Interviewer: What chemical problem does this site pose?

Designer: The target, a YbjN domain-containing protein from Streptomyces, presents a helix with acidic and hydrophobic side chains beside a proline-containing loop. An antibody must cover the greasy surface while finding polar partners for the charges it buries. Every structure and binding outcome here comes from computation, not measurement.

Interviewer: The target sequence is: MPQNPTVLAQGLLNRMGLGAAGAELDAGSPVTLAVGGDRLITIMRVEDTLVLGAAFADHDGEALLREAAPQLQEIVENTPLPAAFAAGSLVLDTDSRPPRLGGHLDPEAVTTSEDVAEALGFLINLLDHTSTQLAPARHDPGRAV

The starting antibody Fv is: VH: EVQLVESGGGLIQPGGSLRLSCVVSGFPLSFYSMSWIRQAPGKGLEWVSVIRTTGSTYYADSVKGRFTISRDSSQNTLYLQMNSLRAEDTAVYYCARYPRGFDAWGQGTLVTVSS VL: DIQMTQSPSPLSASVGDRVTITCQASQDISSKLNWYQQKPGKAPKLLIHDASKLHAGVPSRFSGSGSGTDFTFTISSLQPEDIATYYCQQYYDIPLTFGGGTKVEIK

A model of the two together, with the target as the first chain:
Amino acid sequence: MPQNPTVLAQGLLNRMGLGAAGAELDAGSPVTLAVGGDRLITIMRVEDTLVLGAAFADHDGEALLREAAPQLQEIVENTPLPAAFAAGSLVLDTDSRPPRLGGHLDPEAVTTSEDVAEALGFLINLLDHTSTQLAPARHDPGRAV
Amino acid sequence: EVQLVESGGGLIQPGGSLRLSCVVSGFPLSFYSMSWIRQAPGKGLEWVSVIRTTGSTYYADSVKGRFTISRDSSQNTLYLQMNSLRAEDTAVYYCARYPRGFDAWGQGTLVTVSS
Amino acid sequence: DIQMTQSPSPLSASVGDRVTITCQASQDISSKLNWYQQKPGKAPKLLIHDASKLHAGVPSRFSGSGSGTDFTFTISSLQPEDIATYYCQQYYDIPLTFGGGTKVEIK
Repeated sequence: MPQNPTVLAQGLLNRMGLGAAGAELDAGSPVTLAVGGDRLITIMRVEDTLVLGAAFADHDGEALLREAAPQLQEIVENTPLPAAFAAGSLVLDTDSRPPRLGGHLDPEAVTTSEDVAEALGFLINLLDHTSTQLAPARHDPGRAV
Repeated sequence: EVQLVESGGGLIQPGGSLRLSCVVSGFPLSFYSMSWIRQAPGKGLEWVSVIRTTGSTYYADSVKGRFTISRDSSQNTLYLQMNSLRAEDTAVYYCARYPRGFDAWGQGTLVTVSS
Repeated sequence: DIQMTQSPSPLSASVGDRVTITCQASQDISSKLNWYQQKPGKAPKLLIHDASKLHAGVPSRFSGSGSGTDFTFTISSLQPEDIATYYCQQYYDIPLTFGGGTKVEIK
């Protein structure tokens, strides 16, 4: 049986020390988190599903994401999604502020907070791939150093 | 073309150590949970270890404390460090990626632990 | 640990037969079960994920069903190239566990 989306997100938020944020999900408000100082993670409940988003927090990262958009779109279309994402749900949205990569989670595939964490990890790692592999004009030793 | 190529298997005495490598191509290693799965001669499949997209690692009880999974995303290489090897660790070791099921596997590398 | 029990093992059938393999989980695993085919000397190959969803490129004669504890894998019309060992695998919880395998042979 699919788990309650707010409960699944709450489990992850609790592990991150952000237990109070669950009430915003029930209200349909996005929860935005800063990760590693330079990434923004968004969690939102839409009816019976979670929607995850990831973006760069700074101006240079926003520009990078827009510059790499064609390459990133090709990856999104041709790479198998992790099971947590609904089929075809991963989208690069360059019109949002900031631009973001995100998608709906598959409620049948996501039954634990660890499944949500796996999906977030994929999004963050795809952003990292953008900064290290898809922008050859940019010299970037990476924040992960 | 997605490829996974294991190496580092061989014959080792009990108590010895080996490091297996799995070089991947056609996808960034960090995109997926990556596992080692082993198969003893004539036997079934046994999951050994996973490194998840978050970097979190998990192990089968039979190898916990002796084996360490790791990755080097810049080299697109997954590793399995195997210490304190035992006869029951004898198997073909596969690496596999997990987007929706284990949808890509290497050819396997044989580890034989024998006196 | 979640134990996965497959039956029958082994199984002999004729070309064109409908083949059914069952897999029982020691607890409710929802639909978090995969099916693999392994031919001798080769790595396993994913056929079905999430109990019933056919992996890309897999022939439609393969199917899966079930949820909870009882799962069924079916080959609607056995072909000679389907000689292999078939494994179920749960991904509900760590450690990930496989069934013992069902070897399918042609009579």

H: and L: mark heavy- and light-chain residues, numbered sequentially along each chain, and target residues have no prefix. Each round is compared with the baseline, the best design so far.

Round one is H:P99A, in CDR-H3. The proline rests against P80 and shares a backbone hydrogen bond with A83. Does alanine make the antibody bind better?

Designer: No, predicted binding is far worse, and the proline stays. The complex has no reliable arrangement from which to read new contacts. Alanine may offer too little surface to P80, or leave the antibody loop too flexible.

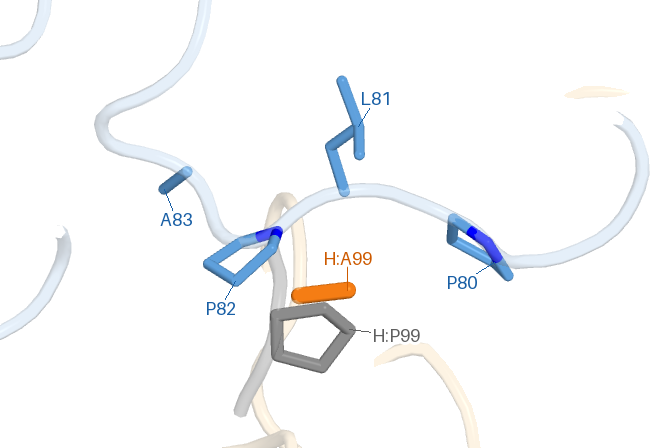
H:P99A is shown beside P80 and A83, with the old side chain gray, the new one orange and target residues blue. The close-ups each come from a single predicted structure, whose polar contacts are dashed; only those that persist from model to model count as bonds in the text.

Interviewer: Next is H:P99D+L:I94Y. The proline touches P80 and A83, while L:I94, in CDR-L3, has no consistent partner. Does this variant lose affinity?

Designer: Yes, predicted affinity falls steeply, and neither mutation is kept. The binding geometry is uncertain. A carboxylate beside nonpolar P80 is a plausible cause, but this round cannot separate the two changes.

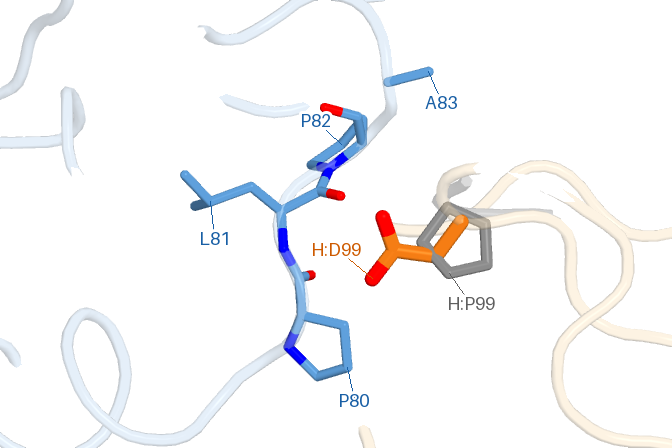
H:P99D is overlaid on the earlier design's pose near P80 and A83.

Interviewer: H:P99I replaces the same proline against P80 and A83. Does it leave affinity intact?

Designer: Predicted affinity actually increases, so H:P99I enters the baseline. Isoleucine still meets P80, although the A83 hydrogen bond goes, and neighboring H:R100 loses its P82 contact and its hydrogen bond to the L81 backbone. Considering alanine and aspartate too, I infer that nonpolar bulk matters more here than proline's rigidity.

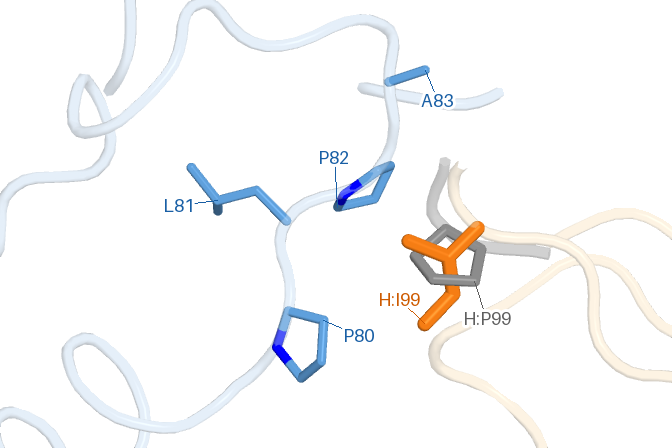
H:P99I is shown with the target loop from P80 to A83.

Interviewer: L:I94Y+L:L96W changes two CDR-L3 residues that lack stable target contacts. How would you describe the impact on binding?

Designer: Positive, the prediction says, and both are carried forward. L:Y94 lies against E114 and hydrogen-bonds to it, while L:W96 finds no regular partner. Tyrosine's reach and hydroxyl suit a glutamate, but tryptophan could help indirectly by shaping the antibody, so the credit belongs to the pair.

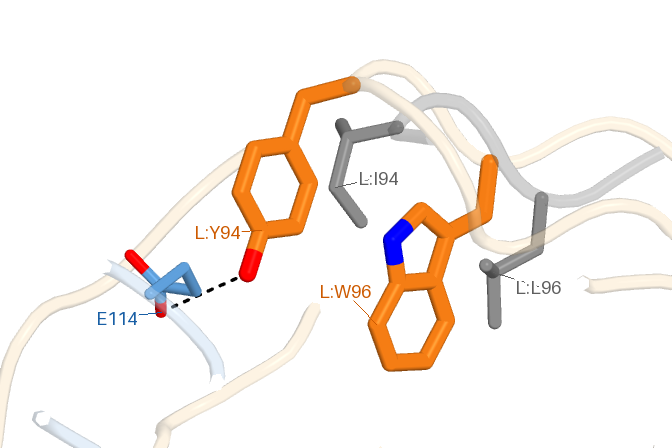
L:I94Y+L:L96W is shown with E114.

Interviewer: H:R100, in CDR-H3, now sits against A83. Does H:R100K leave binding unchanged?

Designer: Yes, computed binding is about the same, and the baseline keeps arginine. Lysine also touches A83, and H:Y32 picks up a contact with F122. Either long, positively charged side chain seems to serve.

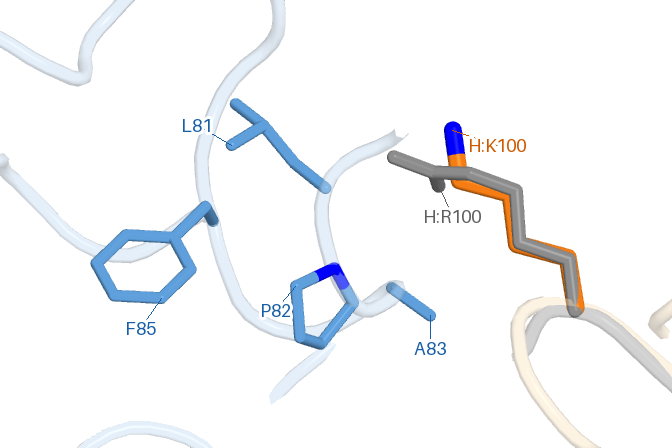
H:R100K is shown near L81, P82, A83 and F85.

Interviewer: L:K32, in CDR-L1, touches and hydrogen-bonds to T111 and forms a salt bridge with D115. Does L:K32F improve binding?

Designer: No, it is predicted to bind much worse, with no dependable placement on the target. Lysine stays. Phenylalanine has neither a charge nor a side-chain hydrogen-bond donor, which probably makes it a poor partner for this polar patch.

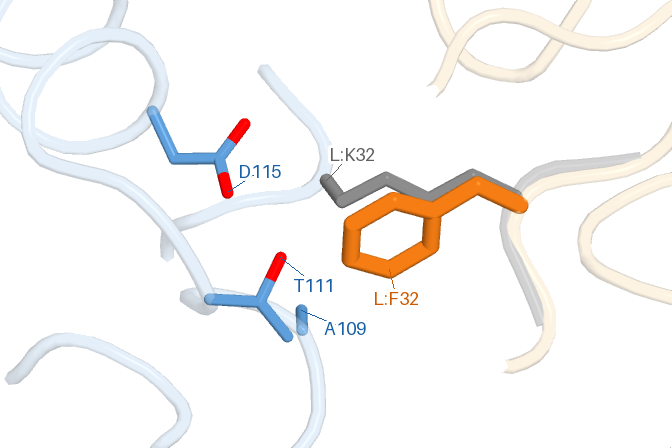
L:K32F is overlaid on the earlier design's pose beside A109, T111 and D115.

Interviewer: H:S33, in CDR-H1, hydrogen-bonds to E118. Does the H:S33Y variant lose affinity?

Designer: Yes, a large loss is predicted, and the docking becomes uncertain, so serine remains. Both residues have a hydroxyl, but tyrosine holds it much farther from the backbone. It likely overshoots E118 and crowds the interface.

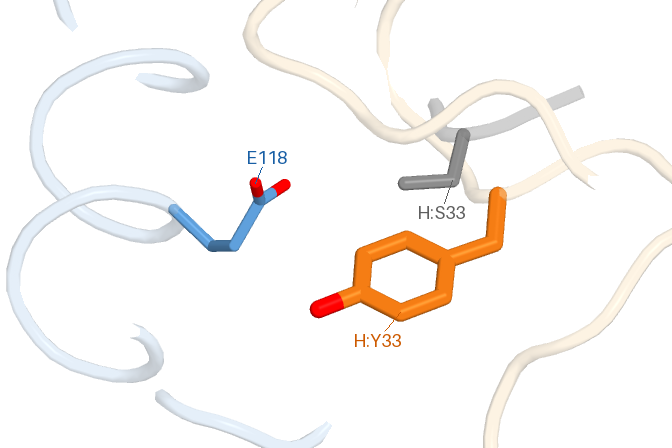
H:S33Y is shown with E118.

Interviewer: H:F31, also in CDR-H1, nestles among I75, T79, F122, L126 and H129. Does H:F31D leave affinity intact?

Designer: No, modelled affinity drops sharply, and phenylalanine is retained. No trustworthy complex emerges. Aspartate would remove the ring's broad surface and put a charge in a largely hydrophobic pocket, where shedding its water is probably costly.

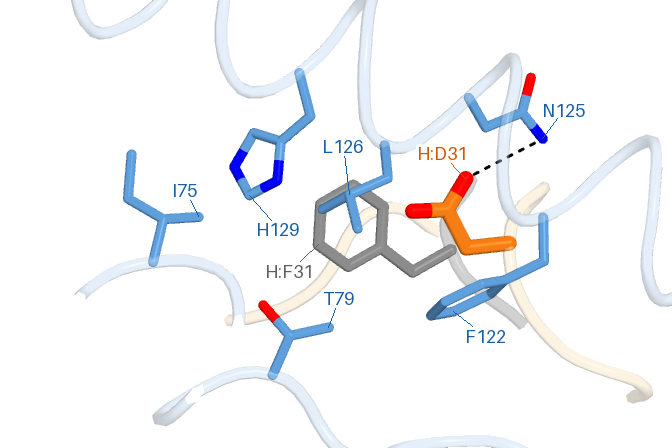
H:F31D is shown among I75, T79, F122, L126 and H129.

Interviewer: Its neighbor H:Y32 leans on P80 and hydrogen-bonds to that residue's backbone. What is the impact of H:Y32F?

Designer: Negligible, by the prediction, so the baseline keeps tyrosine. Phenylalanine gives up the hydrogen bond but touches P80, L81 and P82. Elsewhere, H:T53 gains a hydrogen bond to the F122 backbone and H:R100 a salt bridge with D106, while H:F31 loses T79 and L:K32 loses its D115 salt bridge. These changes may offset one another, and the hydroxyl appears dispensable.

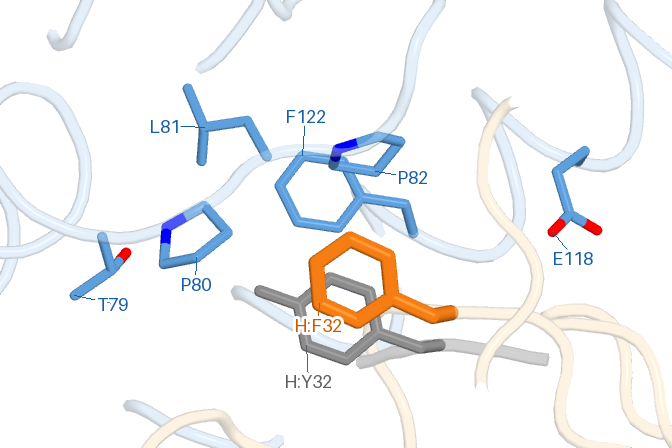
H:Y32F is shown beside P80, L81, P82 and F122.

Interviewer: H:F31E replaces the ring lying among I75, T79, F122, L126 and H129. Does it leave binding unchanged?

Designer: No, predicted binding goes far down, without a well-defined bound structure, and the mutation is dropped. Glutamate reaches farther than aspartate, but presumably faces the same difficulty of burying a charge.

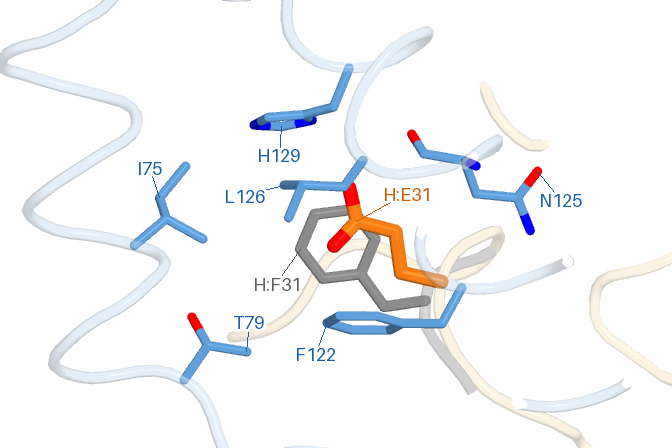
H:F31E is overlaid on the earlier design's pose near F122, L126 and H129.

Interviewer: H:R100M changes the arginine that contacts A83. Does the antibody bind better?

Designer: No, it is expected to bind far worse, and its position on the target is unresolved. Arginine stays. Methionine is long but neutral, so the tolerance for lysine suggests that positive charge matters, perhaps because the site is acidic. The A83 contact alone does not explain this.

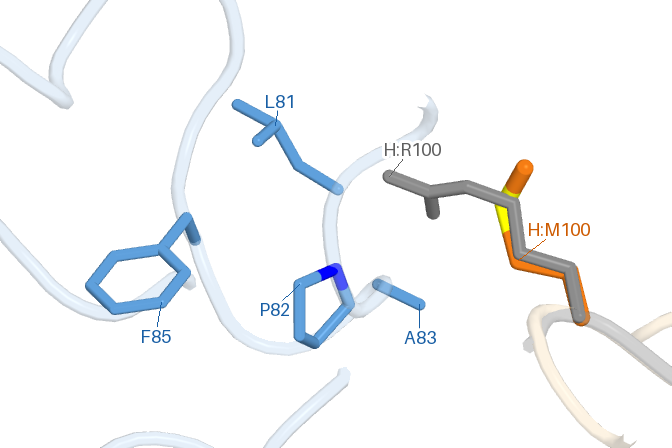
H:R100M is shown near L81, P82, A83 and F85.

Interviewer: H:T53, in CDR-H2, fits against E118 and G121. Its backbone hydrogen-bonds to E118 and N125, and its hydroxyl to both the side chain and backbone of E118. Does H:T53H lose affinity?

Designer: Yes, much of the predicted affinity is lost, so threonine remains. New contacts cannot be assigned reliably. Having no side chain, G121 lets the antibody come close to the helix, and a histidine ring probably cannot fit there while preserving those bonds.

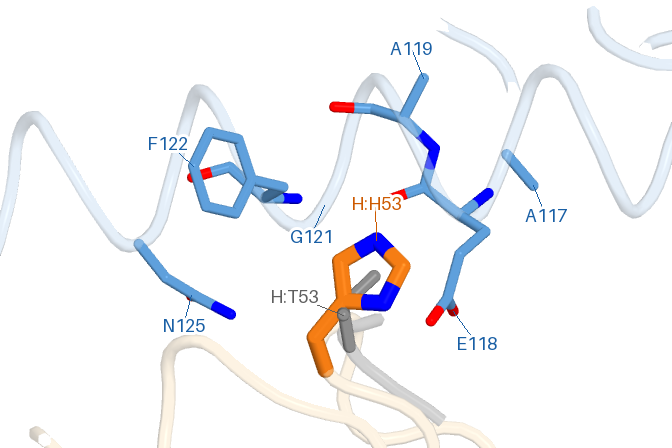
H:T53H is overlaid on the earlier design's pose beside E118, G121 and N125.

Interviewer: H:T53R puts a positive charge where threonine meets E118, G121 and N125. Is affinity left intact?

Designer: No, computed affinity plunges, no convincing arrangement appears, and the baseline stands. Arginine can pair with glutamate in principle, but here its size likely outweighs the attraction.

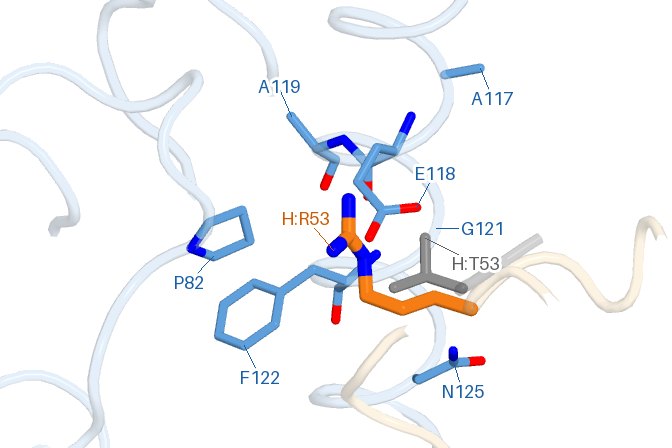
H:T53R is overlaid on the earlier design's pose near E118, G121, F122 and N125.

Interviewer: H:Y32L replaces the tyrosine that touches P80 and bonds to its backbone. How would you describe the impact?

Designer: Positive in the prediction, and H:Y32L joins the baseline. Leucine covers P80, L81 and P82. H:F27 now reaches P80, and H:T53 touches F122 and hydrogen-bonds to its backbone, although L:K32 loses the D115 salt bridge. Phenylalanine meets the same loop residues without a gain, so those contacts are not the whole explanation. The smaller leucine may let the surrounding residues settle more closely.

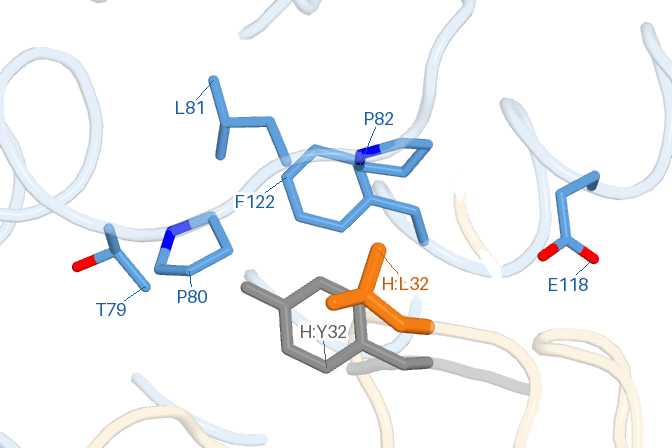
H:Y32L is shown beside P80, L81, P82 and F122.

Interviewer: H:F31 now contacts T79, F122, L126 and H129. Does H:F31Y leave binding unchanged?

Designer: No, modelled binding goes down heavily, with no credible pose, and phenylalanine stays. Tyrosine adds only a hydroxyl. Together with the acidic substitutions, this suggests a snug pocket that tolerates polar groups poorly.

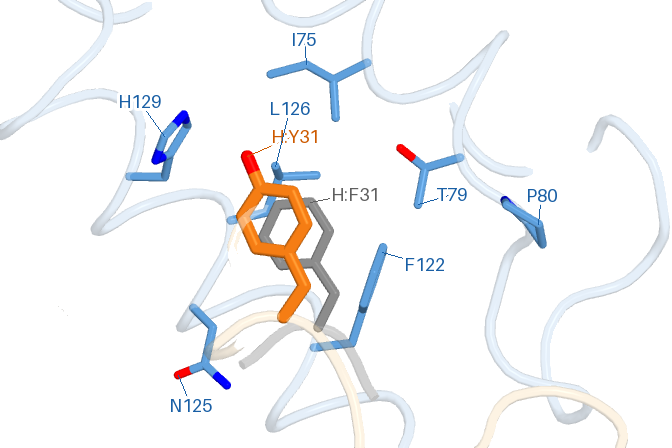
H:F31Y is shown among T79, F122, L126 and H129.

Interviewer: H:T53 now hydrogen-bonds to E118, F122 and N125 while lying against G121. Does H:T53K make binding better?

Designer: No, predicted binding is far worse and the complex is poorly defined, so threonine is kept. Like histidine and arginine, lysine is larger and lacks the hydroxyl, which probably disrupts this compact network.

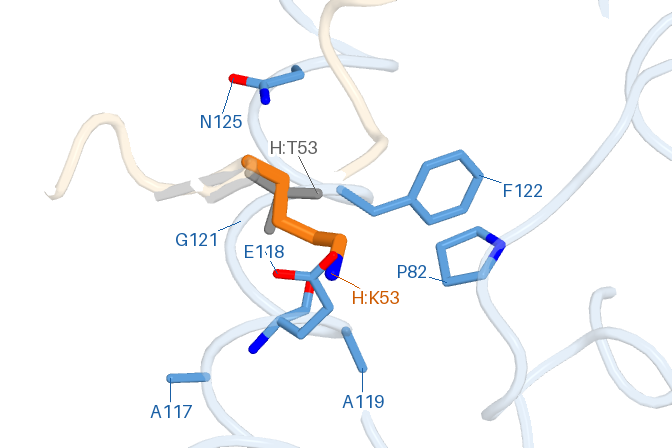
H:T53K is overlaid on the earlier design's pose near E118, G121, F122 and N125.

Interviewer: Which design comes out best overall?

Designer: The one carrying H:Y32L+H:P99I+L:I94Y+L:L96W. It is predicted to bind far better than the start, and its interface is modelled with confidence. Its sequence is: VH: EVQLVESGGGLIQPGGSLRLSCVVSGFPLSFLSMSWIRQAPGKGLEWVSVIRTTGSTYYADSVKGRFTISRDSSQNTLYLQMNSLRAEDTAVYYCARYIRGFDAWGQGTLVTVSS VL: DIQMTQSPSPLSASVGDRVTITCQASQDISSKLNWYQQKPGKAPKLLIHDASKLHAGVPSRFSGSGSGTDFTFTISSLQPEDIATYYCQQYYDYPWTFGGGTKVEIK

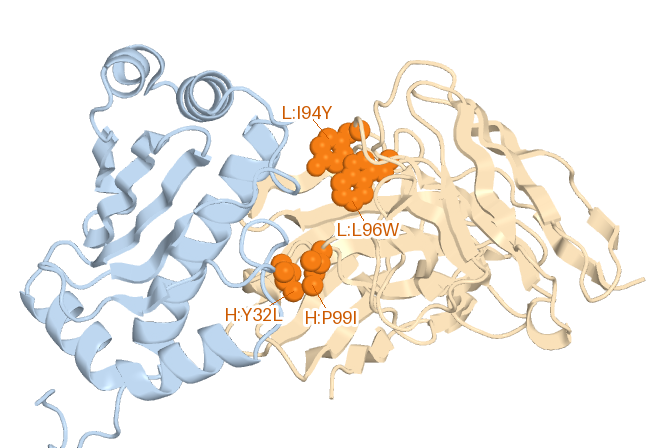
The whole final complex shows the target in pale blue and the antibody in pale orange, with side chains that differ from the start as orange spheres.

Interviewer: What does this target want from a binder?

Designer: The predictions favor fitted nonpolar side chains over the hydrophobic surface. That means phenylalanine at H:31 against F122, L126 and H129, leucine at H:32 along P80 to P82, and isoleucine at H:99, which rests on A83 in the final model.

Around E118, they favor the small hydroxyl-bearing H:S33 and H:T53. Positive charge suits other positions: H:R52, which no round varies, pairs with E114 and E118, and H:R100 pairs with D106, though lysine is tolerated there. L:K32 donates a hydrogen bond to T111, and L:Y94, favored together with L:W96, reaches E114.

The predictions argue against polar groups at H:31, bulky replacements at H:33 or H:53, alanine at H:99, and hydrophobic substitutes for H:R100 or L:K32. Even beside this acidic helix, a positive charge appears useful only where there is room for it.